# Designing a minibinder against an actinomycete antitoxin

An arginine projects from a helical face of the target, an antitoxin from Actinomycetes, with an aspartate beside it and small alanines further along. An 88-residue minibinder lies across this face. All structures and binding outcomes here are computed rather than measured.

Target sequence: MSRVRIDRQAAKKLGRGMGDRLSAIIDAIAASHGDKSVDEIEAELDRQMAVAGVTGGSWRGTAEAIAAGETVDLRAP

Starting binder: SRRELERALREVRRFVEEARRRVRRGLSREEIDELYATPRRLFSRFIRVYLRSRDRPGVRRLFELVRARANEAFDLADEAEERRERRR

A model of the two together, with the target as the first chain:
């Protein structure tokens, strides 16, 4: 089950396909790196998001949520 | 493992081929939701496999091919969504 919630306004701006790409990356890193430090999680998020062509944004908050075992909320800028 | 990624590549290629045919027919909301859900689940699993095995030769290239096909599947799902919106 996905641990990612995408705000309706964010989904509208991103498009559904991009939202699902982001969710897939976050879910995978949560599964593989959830027991690691926030710094390690953020670094892997930065790397995988860059490879996926996602520009802009900060992934620190997402990394903190993953480390805490919390649901990740993606909100519009 | 490399074998897991090779199987994944075949699976997502097959999905994309089937999705292309389905999109031409005009899809229900539920069918469109499935077009998004399948590549999302597969791609997340494939990233996890990649992260466990990226030290092995050739794994990065296989992952890049899988990613390209998953992105294609997401694009087809977006196309299906756009077609449905126009028919309303």

That arginine is the target's Arg21, which meets Asn71, Phe74 and Asp75 on the binder's third helix. The binder's second helix runs along target residues Arg16, Asp20, Ala24, Ile25 and Ala28. Each design adds mutations to the working design, the best so far, beginning with the starting binder.

## R40K, N71S and L76I

Carrying R40K, N71S and L76I, the binder is predicted to bind far worse than the working design. Its Arg40 had paired with the target's Asp20 and hydrogen-bonded to Ser2, while its Asn71 rested on the target's Arg21. Binder position 76 had no stable contact. No reliable pose emerges, so the contacts cannot explain the loss.

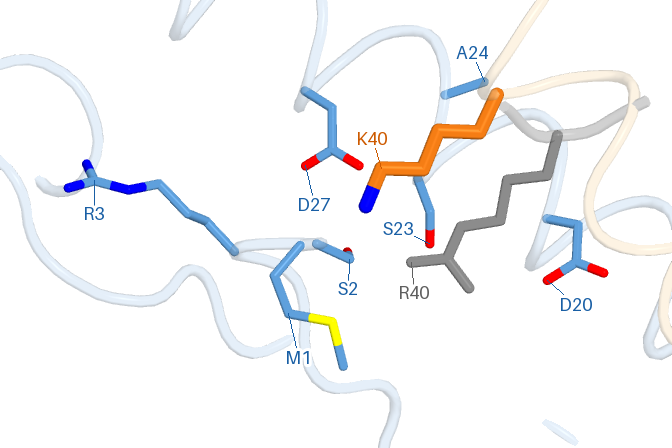
R40K overlaid on the earlier pose near target Ser2, Asp20 and Ala24, with the old side chain gray, the new one orange and target residues blue. In every panel, a dashed line is a polar contact in that particular model; the text counts only contacts that most of the models share.

## R40K, F43L and R67Q

If the binder takes on R40K, F43L and R67Q, its engagement will likely be greatly enhanced. Its Lys40 keeps the salt bridge to target Asp20 but gives up Ser2, and the smaller Leu43 still covers target Ala24. Its Gln67 touches target Ala52 as well as Val51, and a neutral amide may suit this nonpolar patch better than arginine.

Nearby, binder Phe63 gains contact with target Val51 and binder Asn71 hydrogen-bonds to the target's Ala52 backbone, although binder Arg48 leaves target Ala31. No mutation can be credited alone, and all three enter the working design.

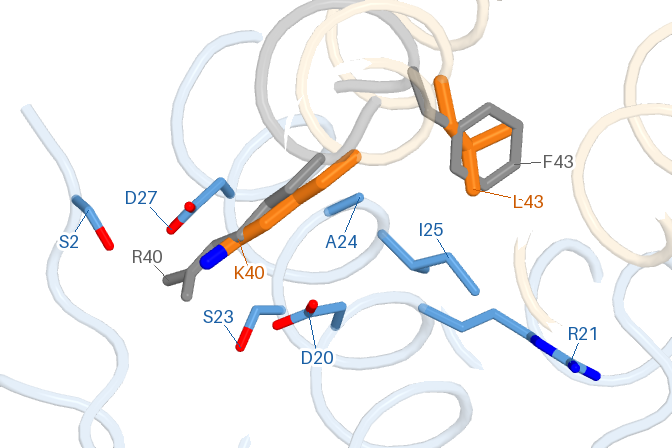
R40K and F43L beside target Asp20, Arg21, Ala24 and Ile25.

## L43E, E64S and D75N

For binding, L43E, E64S and D75N together are predicted to be strongly detrimental, leaving the binder's placement uncertain. Glutamate replaces the leucine covering target Ala24, where burying a charge would probably be costly. D75N removes the charge that paired with target Arg21. The binder's Glu64 only grazed target Val51.

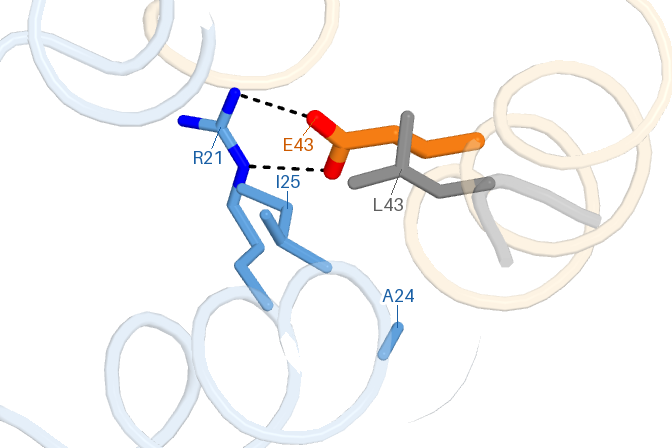
L43E near target Arg21, Ala24 and Ile25.

## R29E, S44V and E64R

With R29E, S44V and E64R, the binder is expected to bind much worse, and it finds no dependable pose. R29E looks favorable in isolation, since it replaces a positive charge near the target's Arg16 with a negative one. However, S44V puts a branched side chain against target Ala24, and E64R reverses a charge at the interface's edge. Their effects cannot be separated.

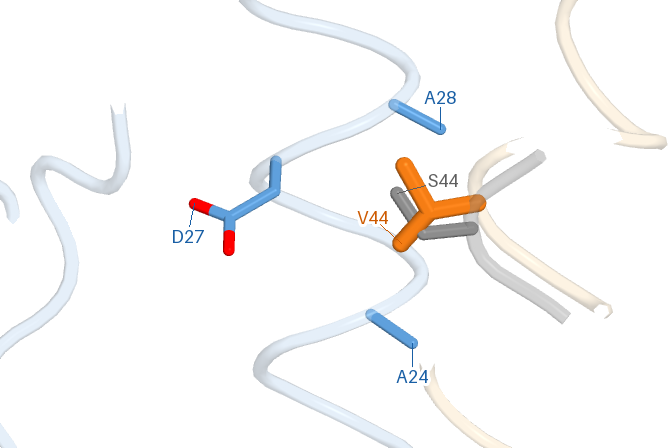
S44V overlaid on the earlier pose near target Ala24, Asp27 and Ala28.

## R29G, Q67F and D78Q

Adding R29G, Q67F and D78Q will likely impair engagement severely. No convincing complex forms. Glycine removes the like charge near target Arg16 but tends to destabilize helices. Phenylalanine may crowd the spot where binder Gln67 met target Val51 and Ala52, and D78Q alters the side chain that hydrogen-bonded to the target's Gly17 backbone.

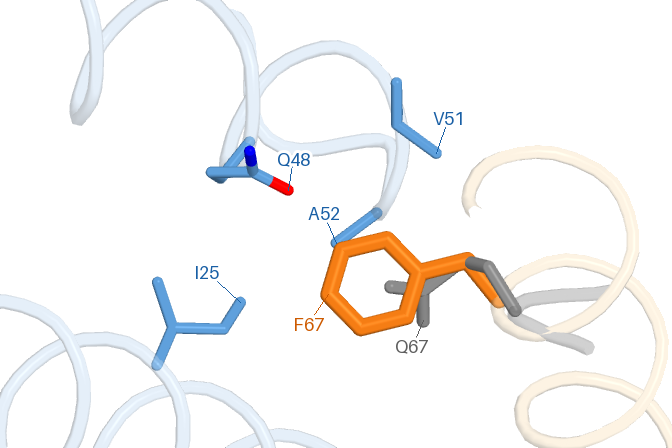
Q67F near target Ile25, Gln48, Val51 and Ala52.

## D33E, K40N and R48Y

The combination of D33E, K40N and R48Y is computed to be highly detrimental, with no trustworthy pose. D33E lengthens the acid that paired with target Arg16, while K40N removes the charge facing target Asp20. R48Y sets a rigid ring where a flexible chain lay on target Ala28. Any of these could disturb the second helix's fit.

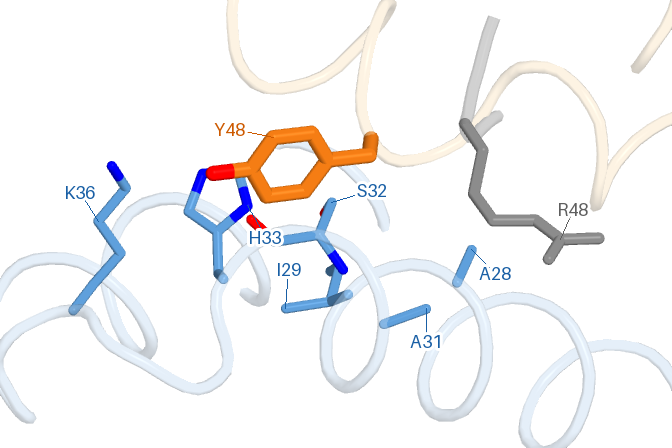
R48Y overlaid on the earlier pose near target Ala28, Ala31 and Ser32.

## Y36W, Q67T and E81Y

Carrying Y36W, Q67T and E81Y, the binder is modelled to bind far worse. Its Trp36 keeps target Arg16 but loses Gly17, and its shorter Thr67 keeps target Ala52 but loses Val51. Its Tyr81 makes no lasting contact where glutamate had brushed target Arg16.

The salt bridge from binder Asp33 to target Arg16 also disappears, as does binder Asn71's bond to the target's Ala52 backbone. The interface seems to loosen at both ends.

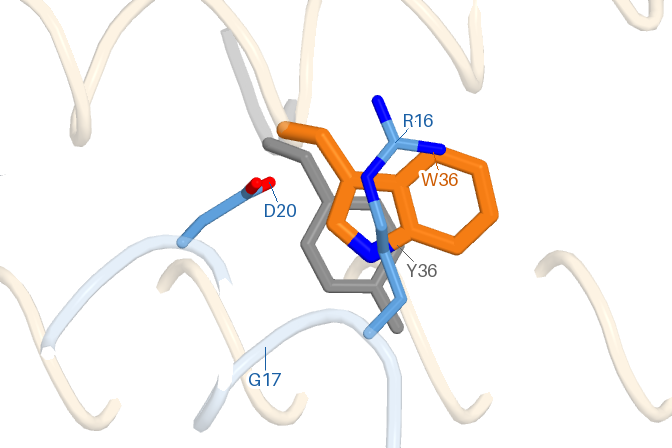
Y36W beside target Arg16, Gly17 and Asp20.

## F63H, L65E and N71S

If the binder acquires F63H, L65E and N71S, its engagement will likely be enhanced. Its His63 still lies against target Val51 and adds a hydrogen bond to Gln48, which phenylalanine's ring cannot make. Position 65 stays out of contact.

The binder's Ser71 gives up asparagine's hydrogen bonds to target Arg21 and Ala52. Its Gln67 now bonds to that arginine instead, perhaps using the freed space, and leaves target Val51. Binder Lys40 loses its salt bridge to target Asp20 but gains contact with Ala24, and binder Arg48 regains target Ala31.

All three mutations join the working design. Both R40K and N71S appeared in the first design, so its poor outcome did not rule them out.

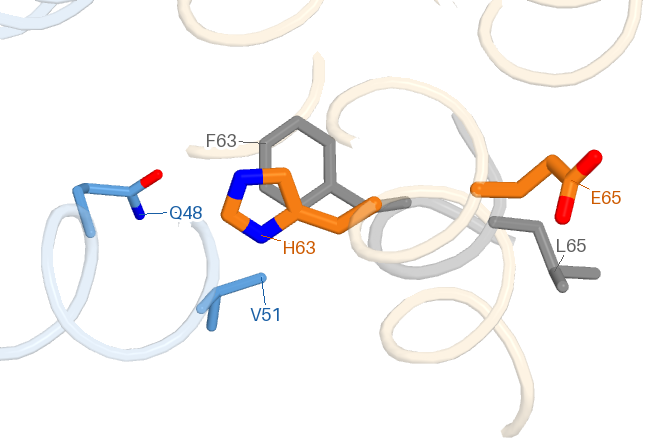
F63H and L65E, shown with target Gln48 and Val51.

## V12A, S44A and V66A

For binding, V12A, S44A and V66A are predicted to be very detrimental. The binder's Ala44 only skims target Ala24 and Ala28, and its Arg48 loses target Ala28 and Ala31. Restoring binder Lys40's salt bridge to target Asp20 does not compensate. Neither valine had a stable target contact, so trimming them may weaken the packing that positions the binder's helices.

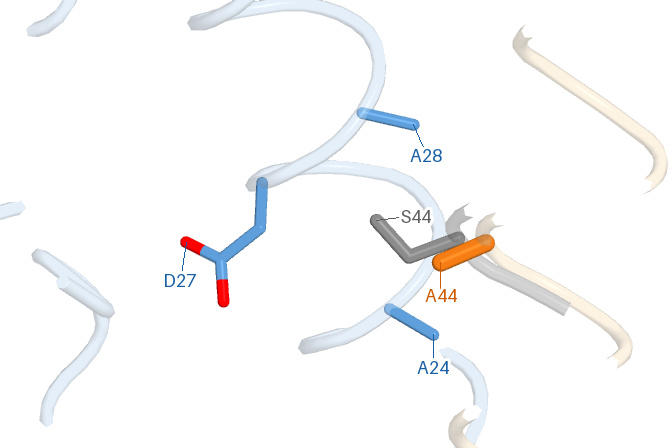
S44A beside target Ala24, Asp27 and Ala28.

## K40F, Q67F and E81K

With K40F, Q67F and E81K, the binder is expected to bind much worse and has no well-defined pose. Phenylalanines replace the lysine lying over target Asp20 and the glutamine bonded to target Arg21, and neither ring offers a comparable polar group. E81K also brings positive charge near the target's Arg16.

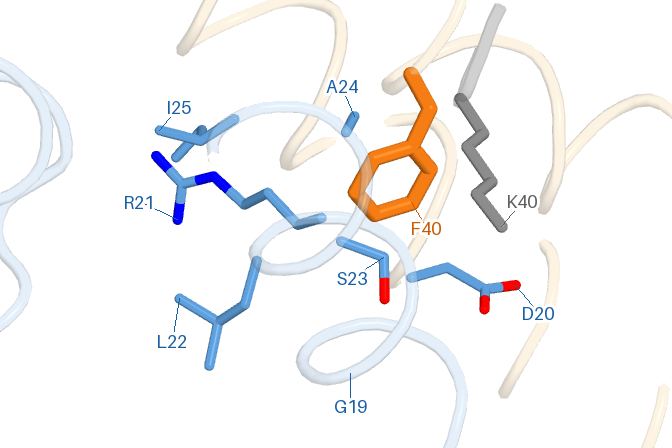
K40F overlaid on the earlier pose near target Asp20, Ser23 and Ala24.

## K40Y, H63I and F74R

Introducing K40Y, H63I and F74R will likely impair engagement greatly, and the complex cannot be placed reliably. Tyrosine removes the charge beside target Asp20, and isoleucine cannot hydrogen-bond to target Gln48. The binder's Phe74 had spanned target Gly17, Asp20 and Arg21. Arginine there loses the flat ring and may be repelled by Arg21.

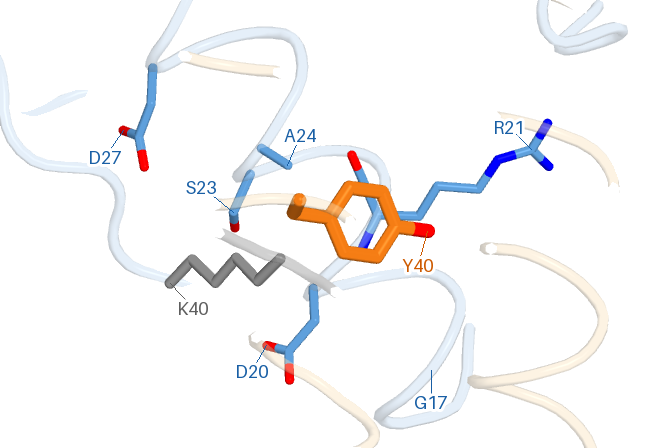
K40Y overlaid on the earlier pose near target Asp20, Ser23 and Ala24.

## S44V, R48E and F74L

Together, S44V, R48E and F74L are computed to be strongly detrimental. The binder's Val44 and Glu48 keep their predecessors' contacts with the target's alanines, but its Leu74 no longer reaches target Gly17. Binder Tyr36 also loses that glycine, and binder His63 leaves target Val51, while Lys40 recovers its salt bridge to target Asp20. Because glycine has no side chain, a broad ring may cover it better than leucine does.

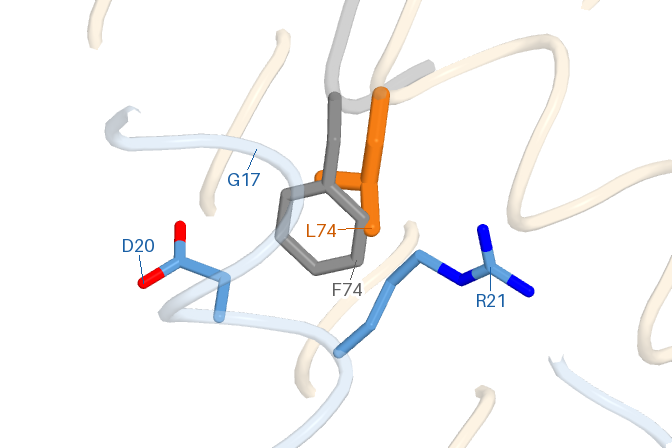
F74L beside target Gly17, Asp20 and Arg21.

## Y36F, K40A and I47W

Carrying Y36F, K40A and I47W, the binder is predicted to bind far worse, without a credible pose. Y36F removes a hydroxyl near target Arg16, and K40A strips away the chain covering target Asp20 and Ala24. Tryptophan may be too bulky for the place where binder Ile47 fitted against target Ile25 and Ala28.

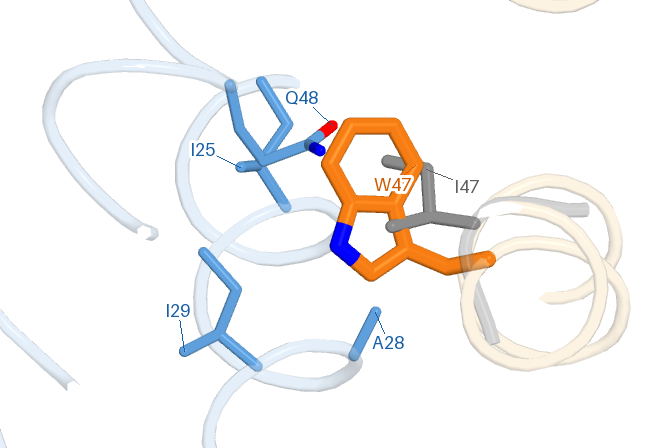
I47W overlaid on the earlier pose near target Ile25, Ala28 and Ile29.

## I47L, H63F and F74V

If the binder takes on I47L, H63F and F74V, its engagement will likely be sharply impaired. Its position becomes uncertain, although all three replacements are hydrophobic. Leucine changes the branching against target Ile25, phenylalanine forfeits the bond to target Gln48, and valine offers much less surface to target Gly17 and Arg21. Shape probably matters here as well as hydrophobicity.

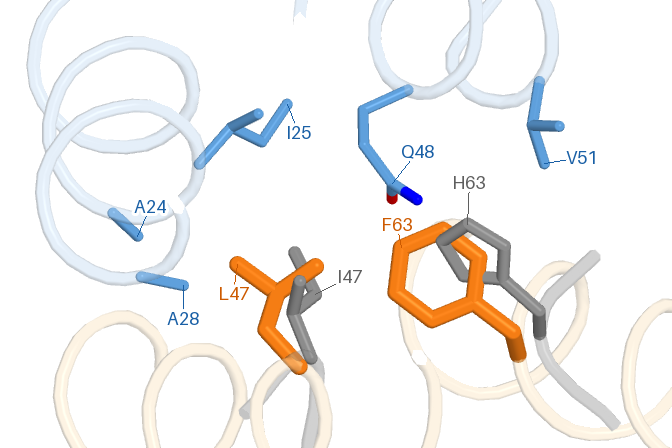
I47L and H63F overlaid on the earlier pose near target Ile25, Ala28, Gln48 and Val51.

## K40I, I47H and R54Y

For binding, K40I, I47H and R54Y are modelled as highly detrimental, and no dependable pose results. Isoleucine puts a nonpolar group beside target Asp20, while histidine puts a polar one against target Ile25. R54Y relieves a like-charge approach to the target's Arg47 but sacrifices the binder loop's salt bridge to target Glu44.

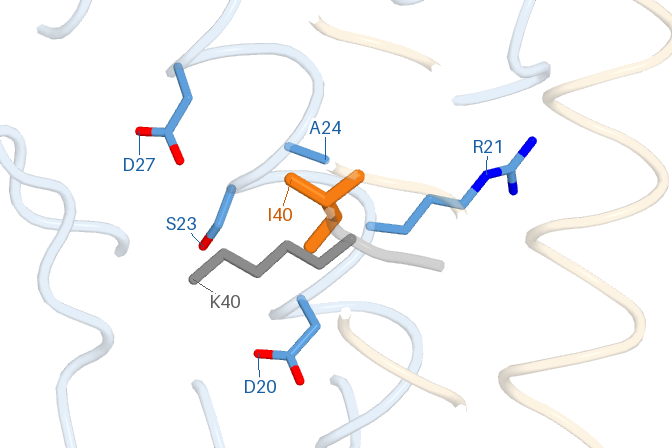
K40I overlaid on the earlier pose near target Asp20, Ser23 and Ala24.

## L43F, S44D and H63F

With L43F, S44D and H63F, the binder is expected to bind much worse, and its placement is unresolved. Both phenylalanines were present in the starting binder, which had a defined pose. Suspicion therefore falls on S44D, which sets a charge against target Ala24 and near Asp27, though the reversions may contribute.

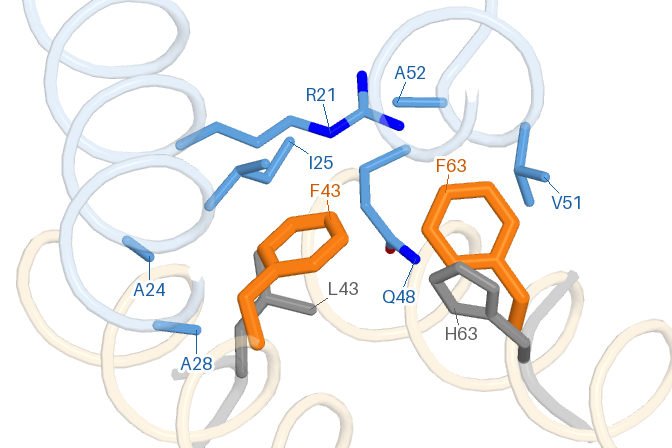
L43F and H63F overlaid on the earlier pose near target Ala24, Ile25, Gln48 and Val51.

## H63Y, E64R and F74L

Adding H63Y, E64R and F74L will likely impair engagement greatly. Yet the binder's Tyr63 preserves histidine's contacts with target Gln48 and Val51, its Arg64 still grazes Val51, and this time its Leu74 retains target Gly17, Asp20 and Arg21.

The changes lie along the second helix, where binder Lys40 and Leu43 leave target Ala24, turning toward Asp20 and Arg21, and binder Arg48 loses target Ala31. A shift of this helix may explain the result, but the contacts do not identify the mutation responsible.

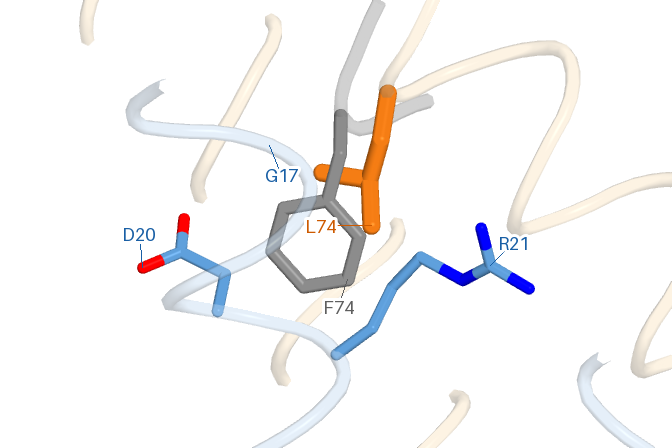
F74L with target Gly17, Asp20 and Arg21.

## The resulting binder

The best design carries R40K, F43L, F63H, L65E, R67Q and N71S. It is predicted to bind far better than the starting binder, with a confidently modelled interface.

Final binder: SRRELERALREVRRFVEEARRRVRRGLSREEIDELYATPKRLLSRFIRVYLRSRDRPGVRRLHEEVQARASEAFDLADEAEERRERRR

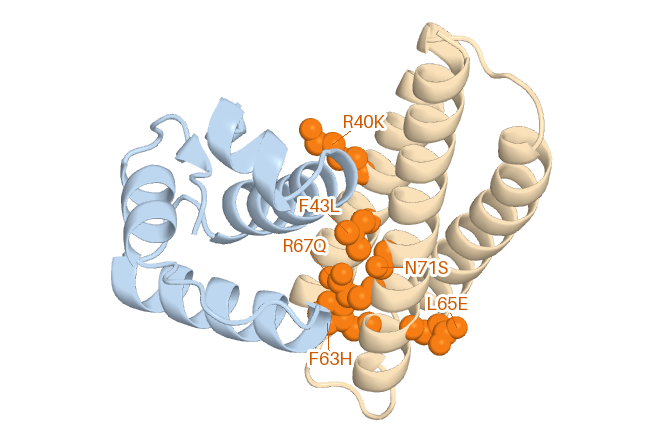
The final complex, with the target pale blue, the binder pale orange and side chains that differ from the start as orange spheres.

## What this target wants from a binder

The predictions favor close coverage of the target's Ala24, Ile25, Ala28 and Ala31 by binder Lys40, Leu43, Ser44, Ile47 and Arg48. This means a long, positive chain at position 40, medium aliphatic chains at 43 and 47, and a small polar one at 44. The designs that restore Lys40's salt bridge to target Asp20 while losing its Ala24 contact all fare worse, suggesting that packing matters more than that pairing.

Around target Gly17, the predictions favor the rings of binder Tyr36 and Phe74, with Asp78 bonding to the target backbone. Binder His63 and Gln67 supply hydrogen bonds to target Gln48 and Arg21, alongside a small Ser71. At the ends, binder Asp33 and Arg54 pair with target Arg16 and Glu44.

Since mutations came in groups, the cautions are inferences. The predictions argue against uncharged residues at binder position 40, acids at 43 or 44, replacing Ile47 or Phe74, a bulky ring at 67, and trimming the valines that may support the binder's fold.